The target was a STAS domain-containing protein from Streptomycetaceae.

Target sequence: MYWDSAECDGVGVLQLFGFLGRQDAHRFEGAVDWVRSRCKGPLVLDMSGLLGWSAAGEAAVVRAAGDSLAVCGLRERPAPLLAAHEAVIRIYPDLPSAVAHLASDARSRAEVSRPAGGVH

Starting binder sequence: MSRLEYMKELVRRVLREFVDEITEEEFREYLSQTAKYFLGTEEWAEFKPFYEEILEEFRRIKARRAA

Computed backbone of the complex, before any changes:
């Protein structure tokens, strides 16, 4: 497994490539931590570059999800453990869909939570 | 390309590119999860012999490298 990162409209993106298995779990969790430390917005995991994954690989994704994680790029491949964790994992068909939804959501929250402008 | 042919090609690439990085147990787990997707479908007739062949090929490569 290897990875790359990007940021689109305040949304962090972690792109995975190769095979995500038991041996990759520690490195994958480190990659998630790294992207989260650099991007304070929501995070999307793009699995479209992976050739495959094992149940141990899915378990690593679930462990790294925290409060929430968006996932895309499954392309109708079986990911039953991810599907069973709807409370923290949101599945999107592709990266543009995930980014568009999460960027819109983050924008709405910023507007509602925005402190009042200076009184002076 | 059909879903069946797509999945077979991905499995072949996993074998070719990752045989040295994954165990037989993990490869069987990966194959088993993929096979469940075709169980009870018309596609199973083609996937089952592929599953058996690719697992045996994985075992042969591992045996050669252990020797």
């Amino acid at each position: 497994m290897y990875w790359d990162s990007a940021e689109c409209d305040g949304v962090g993106v972690l792109q995975l490539f190769g095979f995500l298995g038991r041996q990759d779990a520690h490195r994958f969790e480190g990659a998630v931590d790294w992207v989260r430390s650099r991007c304070k917005g929501p995070l999307v995991l793009d699995m479209s570059g992976l050739l495959g994954w094992s149940a141990a690989g899915e378990a690593a994704v679930v462990r790294a999800a925290g409060d929430s994680l968006a996932v895309c790029g499954l392309r109708e491949r079986p990911a039953p453990l991810l599907a069973a964790h709807e409370a923290v994992i949101r599945i999107y068909p592709d990266l543009p869909s995930a980014v568009a939804h999460l960027a819109s959501d983050a924008r709405s929250r910023a507007e509602v939570s925005r402190p009042a402008g200076g009184v002076h | 390309m059909s879903r069946l042919e797509y999945m077979k090609e991905l499995v072949r690439r996993v074998l070719r590119e990752f045989v040295d990085e994954i165990t037989e147990e993990e490869f069987r787990e990966y194959l088993s999860q993929t096979a469940k997707y075709f169980l009870g479908t018309e596609e199973w007739a083609e996937f089952k012999p592929f599953y058996e062949e690719i697992l045996e090929e994985f075992r042969r490569i591992k045996a050669r490298r252990a020797a």

Every structure and binding outcome here was predicted by computation rather than measured.

## Design 1: position 13

We begin with R to F at position 13, in the binder's first helix, where the arginine rested against target L51. This substitution was predicted to weaken binding greatly, so the starting design remained the current lead. The variant could not be placed reliably on the target. Perhaps a rigid ring fitted poorly where a flexible chain had lain, even beside a hydrophobic partner.

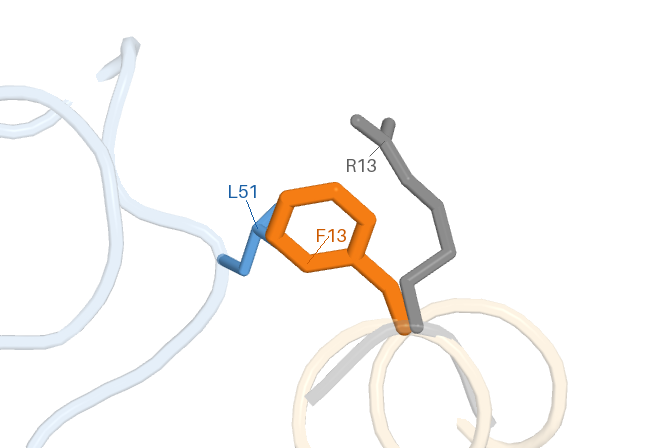
R to F at position 13 near target L51, overlaid on the earlier pose, with the old side chain gray, the new one orange and the target blue. The close-ups each come from a single predicted structure, whose polar contacts are dashed; the text goes by what most predictions agree on, which may be fewer bonds.

## Design 2: positions 13 and 21

Next came R to M at position 13 with E to H at position 21. The arginine had touched target L51, and the glutamate had a backbone hydrogen bond to target Q23.

Predicted binding was essentially unchanged, and neither substitution was kept. Both contacts survived, and the histidine added a hydrogen bond to target D24 without any net benefit. Flexible methionine seemed a reasonable stand-in for arginine's carbon chain.

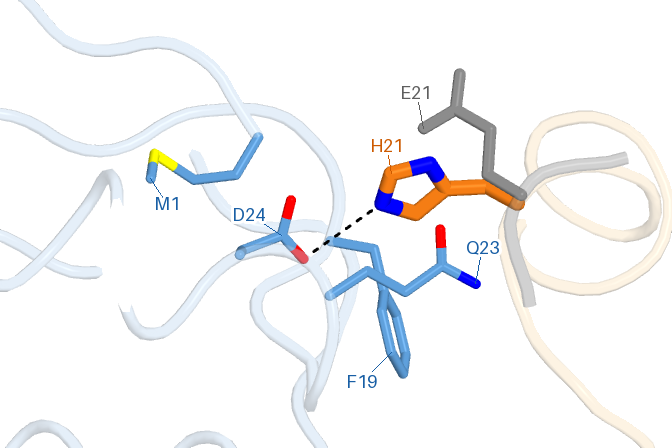
E to H at position 21, with target M1, F19, Q23 and D24.

## Design 3: positions 22 and 26

This design combined I to V at position 22, in a loop, with E to Q at position 26, in the second helix. The isoleucine had leaned on target F19. The glutamate had lain against target G21 and S54, hydrogen bonding to S54 and the R22 backbone.

The pair was predicted to destabilize the complex and was dropped. No dependable bound arrangement emerged. Shortening the hydrophobic side chain or removing the charge could each have been responsible.

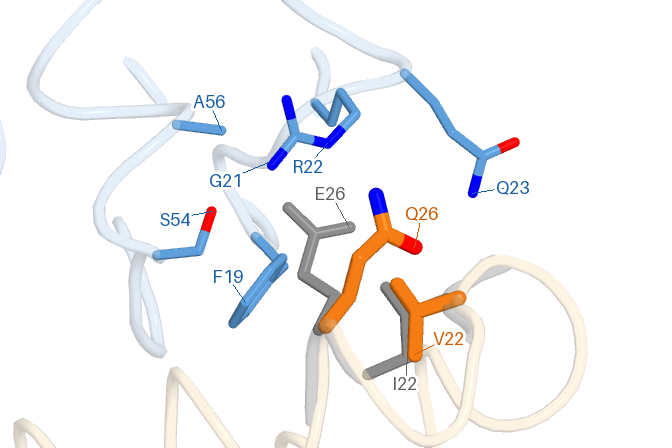
I to V at position 22 and E to Q at position 26, overlaid on the earlier pose near target F19, R22 and S54.

## Design 4: position 26

Now consider E to D at position 26 alone, shortening that same glutamate beside target G21, R22 and S54. This design was expected to be a stronger binder and became the current lead.

Aspartate kept the glutamate's contacts while adding packing and a salt bridge with target R22. Binder E25 and E29 also gained salt bridges to that arginine, although binder E21 lost its backbone bond to target Q23. The shorter side chain probably let the arginine settle into a cluster of negative charges.

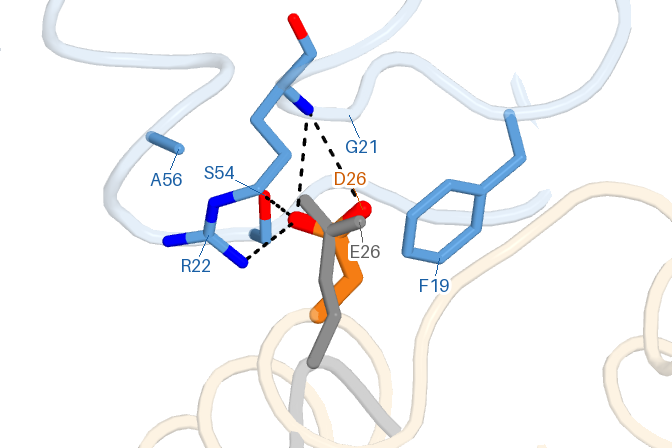
E to D at position 26, with target G21, R22 and S54.

## Design 5: positions 18 and 30

Two aromatic residues changed together: F to I at position 18 and Y to V at position 30. In the current lead, the phenylalanine met target G18, F19 and L51, while the tyrosine met target F19, G52 and W53.

The result was expected to be a much weaker binder, had no convincing placement, and was set aside. Smaller, branched side chains probably could not cover the same surface, though their separate effects were unknown.

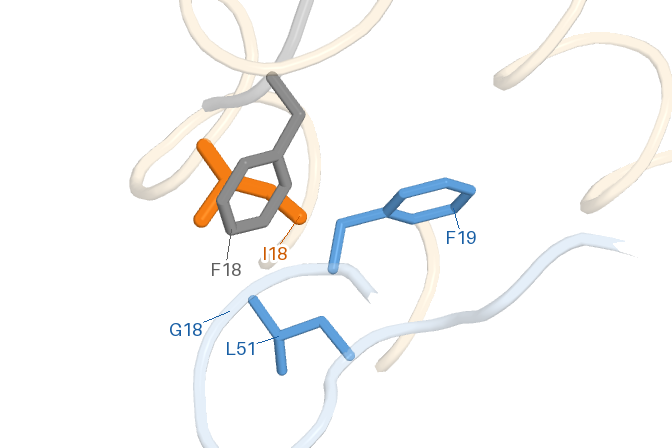
F to I at position 18, with target G18, F19 and L51.

## Design 6: positions 10 and 26

Here L to Y at position 10 accompanied D to E at position 26. The leucine, in the first helix, had touched target L51, and the aspartate had engaged target G21, R22 and S54.

Together they were predicted to destabilize the complex severely, and the current lead stood. The new contacts were uncertain. Restoring glutamate presumably surrendered the earlier gain, and the bulky tyrosine may have added to the cost.

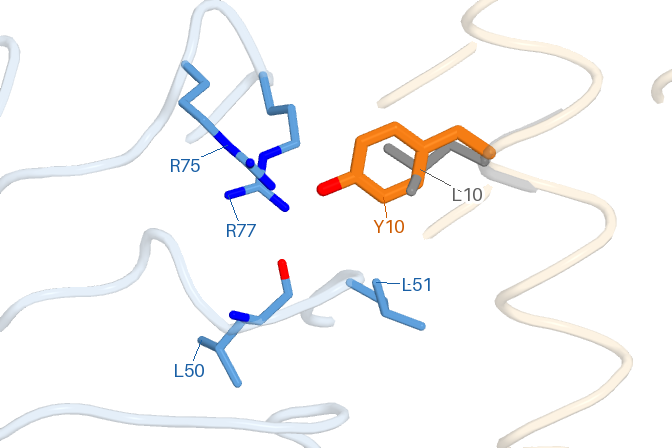
L to Y at position 10, overlaid on the earlier pose near target L51 and R77.

## Design 7: position 10

What about L to Q at position 10, exchanging the leucine against target L51 for a polar residue? That was predicted to weaken binding, so leucine stayed. Glutamine made no lasting contact with the target, suggesting that its amide was a poor replacement for a hydrophobic surface.

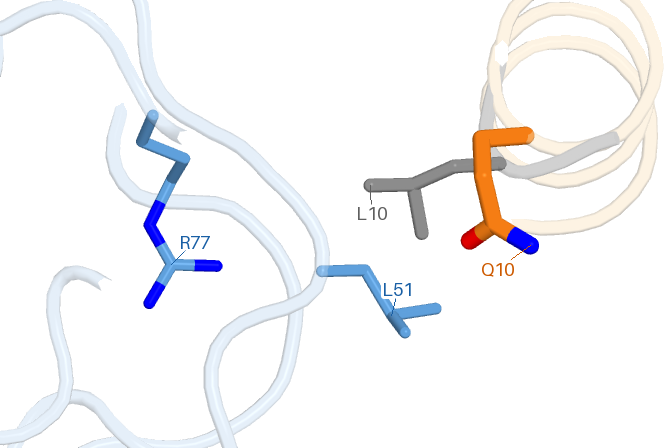
L to Q at position 10, with target L51 and R77.

## Design 8: positions 13 and 33

The next pair was R to Q at position 13 and Q to I at position 33. The arginine had lain on target L51. The outgoing glutamine, in the second helix, had touched target P80 and hydrogen bonded to target E58.

These substitutions were predicted to stabilize the complex, and both entered the current lead. Binder Q13 still touched target L51, while binder I33 nestled against target S54, A55, P78 and P80. Broader packing on this largely nonpolar patch plausibly outweighed the lost hydrogen bond, but neither substitution was tested alone.

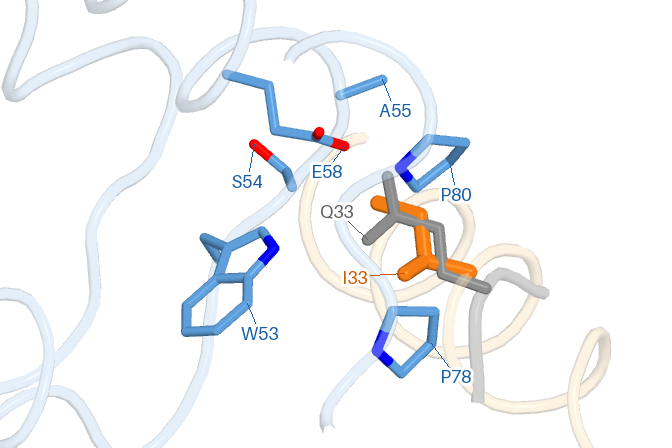
Q to I at position 33, with target S54, A55, E58, P78 and P80.

## Design 9: positions 13 and 26

Then came Q to M at position 13 and D to P at position 26. The glutamine had touched target L51, and the aspartate had bonded to target R22 and S54.

Binding was predicted to weaken sharply, with no trustworthy bound structure, and both were discarded. Methionine had been tolerated in design 2, so suspicion fell on proline, which lacks the acidic group and can disturb a helix.

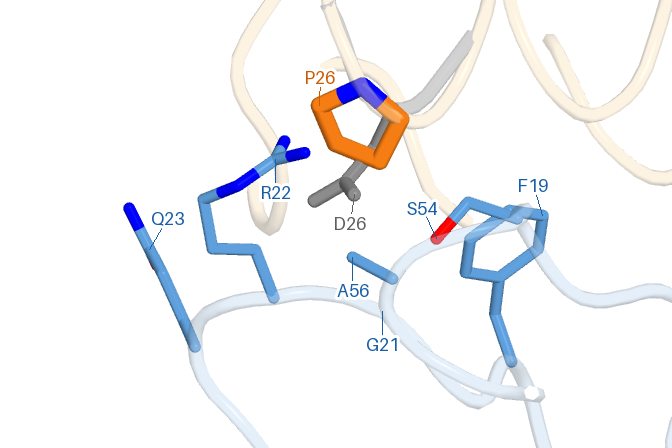
D to P at position 26, overlaid on the earlier pose near target G21, R22 and S54.

## Design 10: position 22

Back in the loop, I to Y at position 22 replaced the residue leaning on target F19. This design was expected to be a far weaker binder and was not kept. Its position on the target was unresolved, but the larger ring may have crowded a space suited to isoleucine.

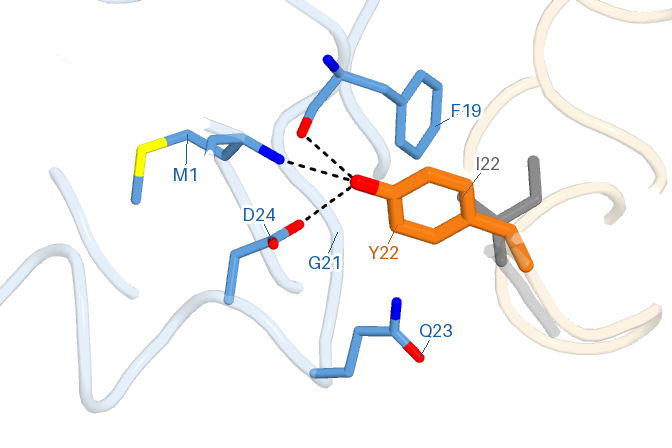
I to Y at position 22, with target F19, G21, Q23 and D24.

## Design 11: positions 22 and 29

This time I to M at position 22 came with E to Q at position 29. The isoleucine had contacted target F19. The glutamate, in the second helix, had formed a salt bridge with target R22, touched target S54 and A55, and hydrogen bonded to the target backbone at A55 and A56.

A large destabilization of the complex was predicted, leaving the current lead in place. No clear binding geometry emerged. Losing the charge, losing isoleucine's branched shape, or both could have explained it.

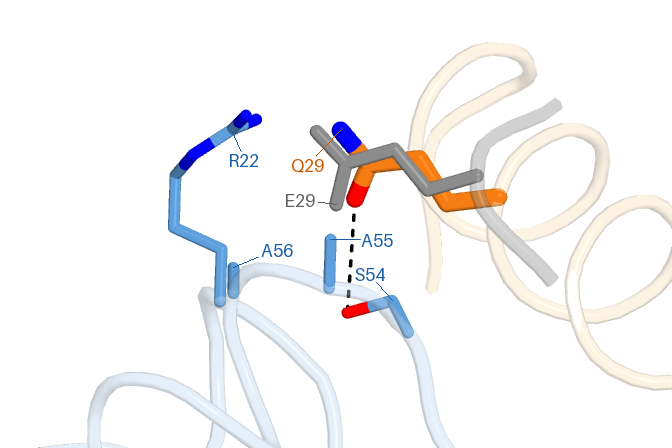
E to Q at position 29, with target R22, S54, A55 and A56.

## Design 12: positions 21 and 29

E to Q at position 29 appeared again, now with E to H at position 21. Binder E29 had held target R22 and the stretch from S54 to A56, whereas binder E21 had only grazed target Q23.

This pair was predicted to weaken binding greatly and was dropped, with no reliable contacts to inspect. Since the histidine had been tolerated in design 2, neutralizing position 29 was the likelier cause. An amide can hydrogen bond, but it cannot form a salt bridge.

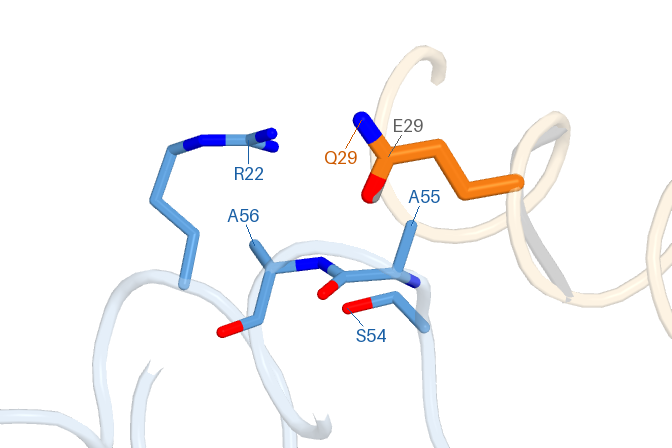
E to Q at position 29, overlaid on the earlier pose near target R22, A55 and A56.

## Design 13: positions 26 and 29

Now take D to H at position 26 with E to I at position 29. Both acids had paired with target R22 and hydrogen bonded to the target backbone.

The variant was expected to be a much weaker binder and went no further. It found no well-defined seat on the target, probably because neither replacement supplied the negative charge that suited the arginine and nearby backbone amides.

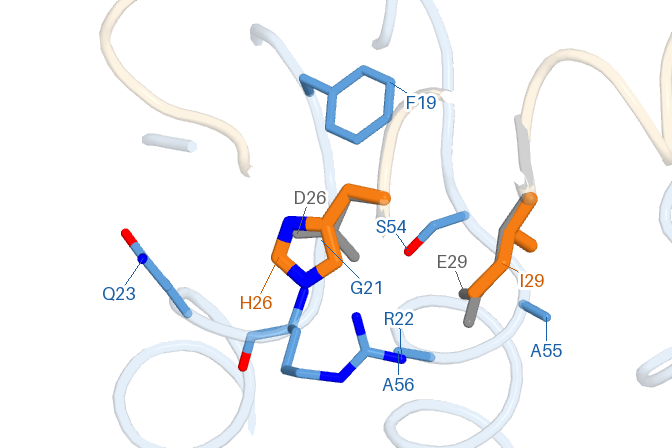
D to H at position 26 and E to I at position 29, overlaid on the earlier pose near target R22, S54 and A55.

## Design 14: positions 33 and 34

Two neighbors changed next: I to F at position 33 and T to N at position 34. The isoleucine had covered target S54, A55, P78 and P80, while the threonine had just brushed target P78.

The substitutions were predicted to destabilize the complex, and neither was retained. Phenylalanine reached target W53 but lost P80, and asparagine made no persistent contact. Added packing of binder L10 on target L51 and binder T23 on target Q23 did not compensate. The ring may have fitted less snugly, or asparagine may have unsettled the helix.

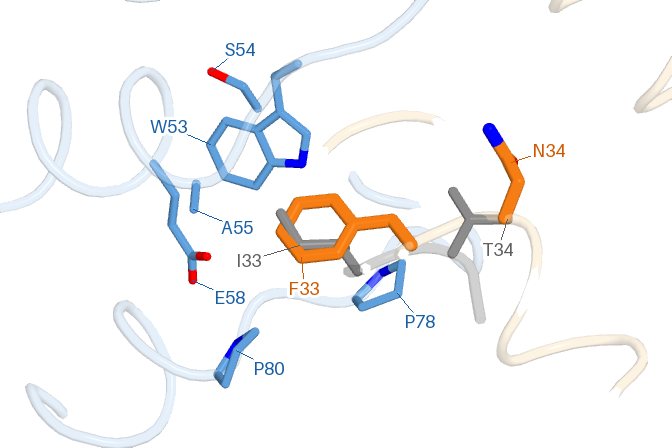
I to F at position 33 and T to N at position 34, with target W53, P78 and P80.

## Design 15: positions 18 and 30

This design made F to E at position 18 and Y to D at position 30. Both rings had touched target F19, with the first also on target G18 and L51 and the second on target G52 and W53.

Binding was predicted to weaken drastically, so the rings stayed. The variant shifted on the target: binder E18 retained only target F19, and binder D30 hydrogen bonded to target S54 and the R22 backbone. Binder V14 lost target L51, and binder E25 lost its salt bridge. Placing charges on a hydrophobic patch probably drove the rearrangement.

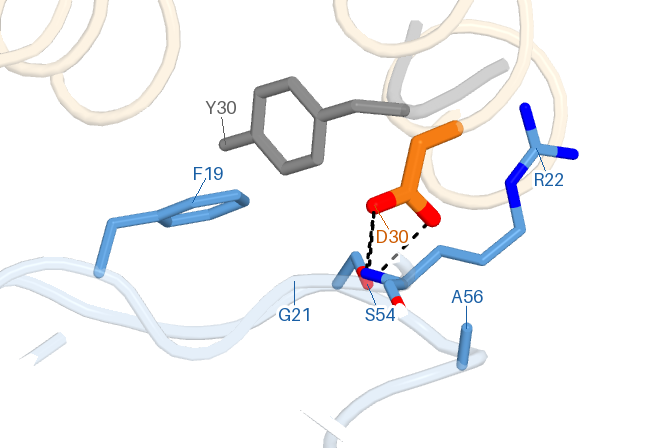
Y to D at position 30 near target F19, R22 and S54, with the old binder overlaid on the new pose.

## Design 16: position 10

L to Q at position 10 returned, now in a current lead whose leucine only skimmed target L51 and R77. It was predicted to destabilize the complex greatly and was rejected. Glutamine still brushed target L51, so the contacts did not explain a loss this large. Leucine may have supported the binder's own fold.

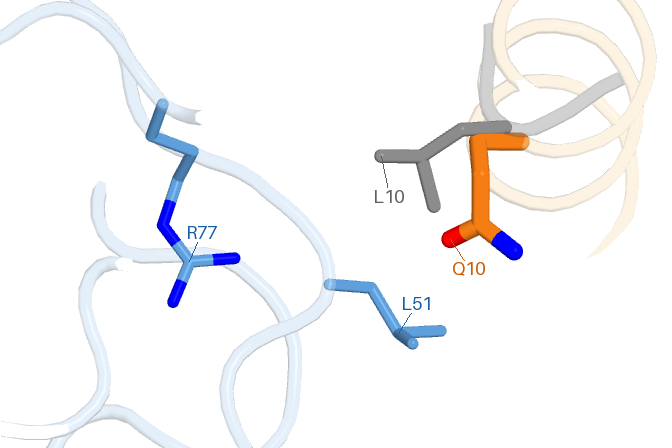
L to Q at position 10, beside target L51 and R77.

## Design 17: positions 18 and 34

Here F to Y at position 18 joined T to I at position 34. The phenylalanine had rested on target G18, F19 and L51, and the threonine had scarcely reached target P78.

The pair was predicted to strengthen binding, and both joined the current lead. Each new residue kept its predecessor's contacts, and binder T23 gained packing against target Q23. These small differences did not clearly explain the gain. Tyrosine preserved the ring and isoleucine may have suited the helix better, but neither could be credited alone.

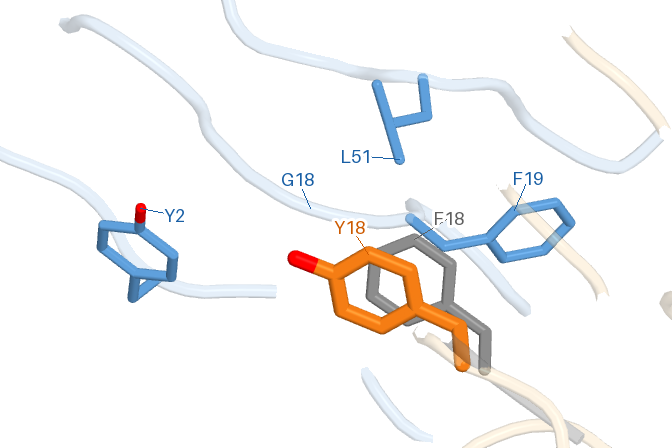
F to Y at position 18, with target Y2, G18, F19 and L51.

## What the predictions favored

Design 17 was the best overall and was expected to be a far stronger binder than the start. It carried R to Q at position 13, F to Y at position 18, E to D at position 26, Q to I at position 33 and T to I at position 34.

Final binder sequence: MSRLEYMKELVRQVLREYVDEITEEDFREYLSIIAKYFLGTEEWAEFKPFYEEILEEFRRIKARRAA

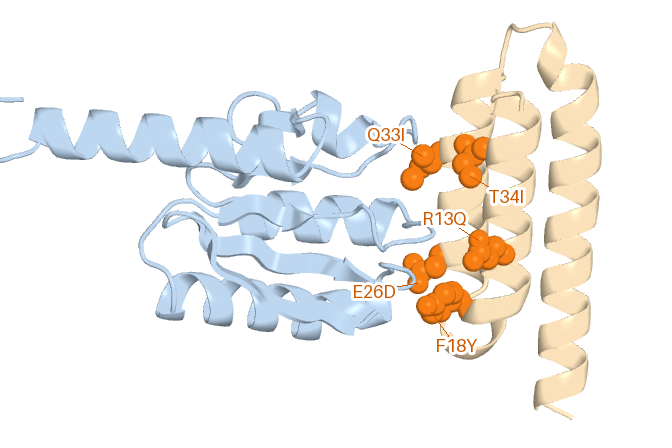
The final complex, with the target pale blue, the binder pale orange and side chains that differ from the start as orange spheres.

So what did this target want? The predictions favored an acidic cluster at binder positions 25, 26 and 29 around target R22. Aspartate at 26 was the only gain traced to a single substitution, and glutamate at 29 also held the target backbone at A55 and A56.

Beside those charges, they favored hydrophobic cover over target F19 and L51, supplied by aromatic rings at binder positions 18 and 30, valine at 14 and isoleucine at 22. Position 13 accepted flexible chains. Farther along, binder I33 spanned target A55, P78 and P80, while binder M7, L10 and Y37 lay against target R77.

The predictions argued against glutamine at binder position 10, phenylalanine at 13 and tyrosine at 22. With the caution that the evidence came from paired substitutions, they also disfavored removing the charge at 26 or 29, putting a ring at 33, and trading the rings at 18 and 30 for smaller or acidic side chains.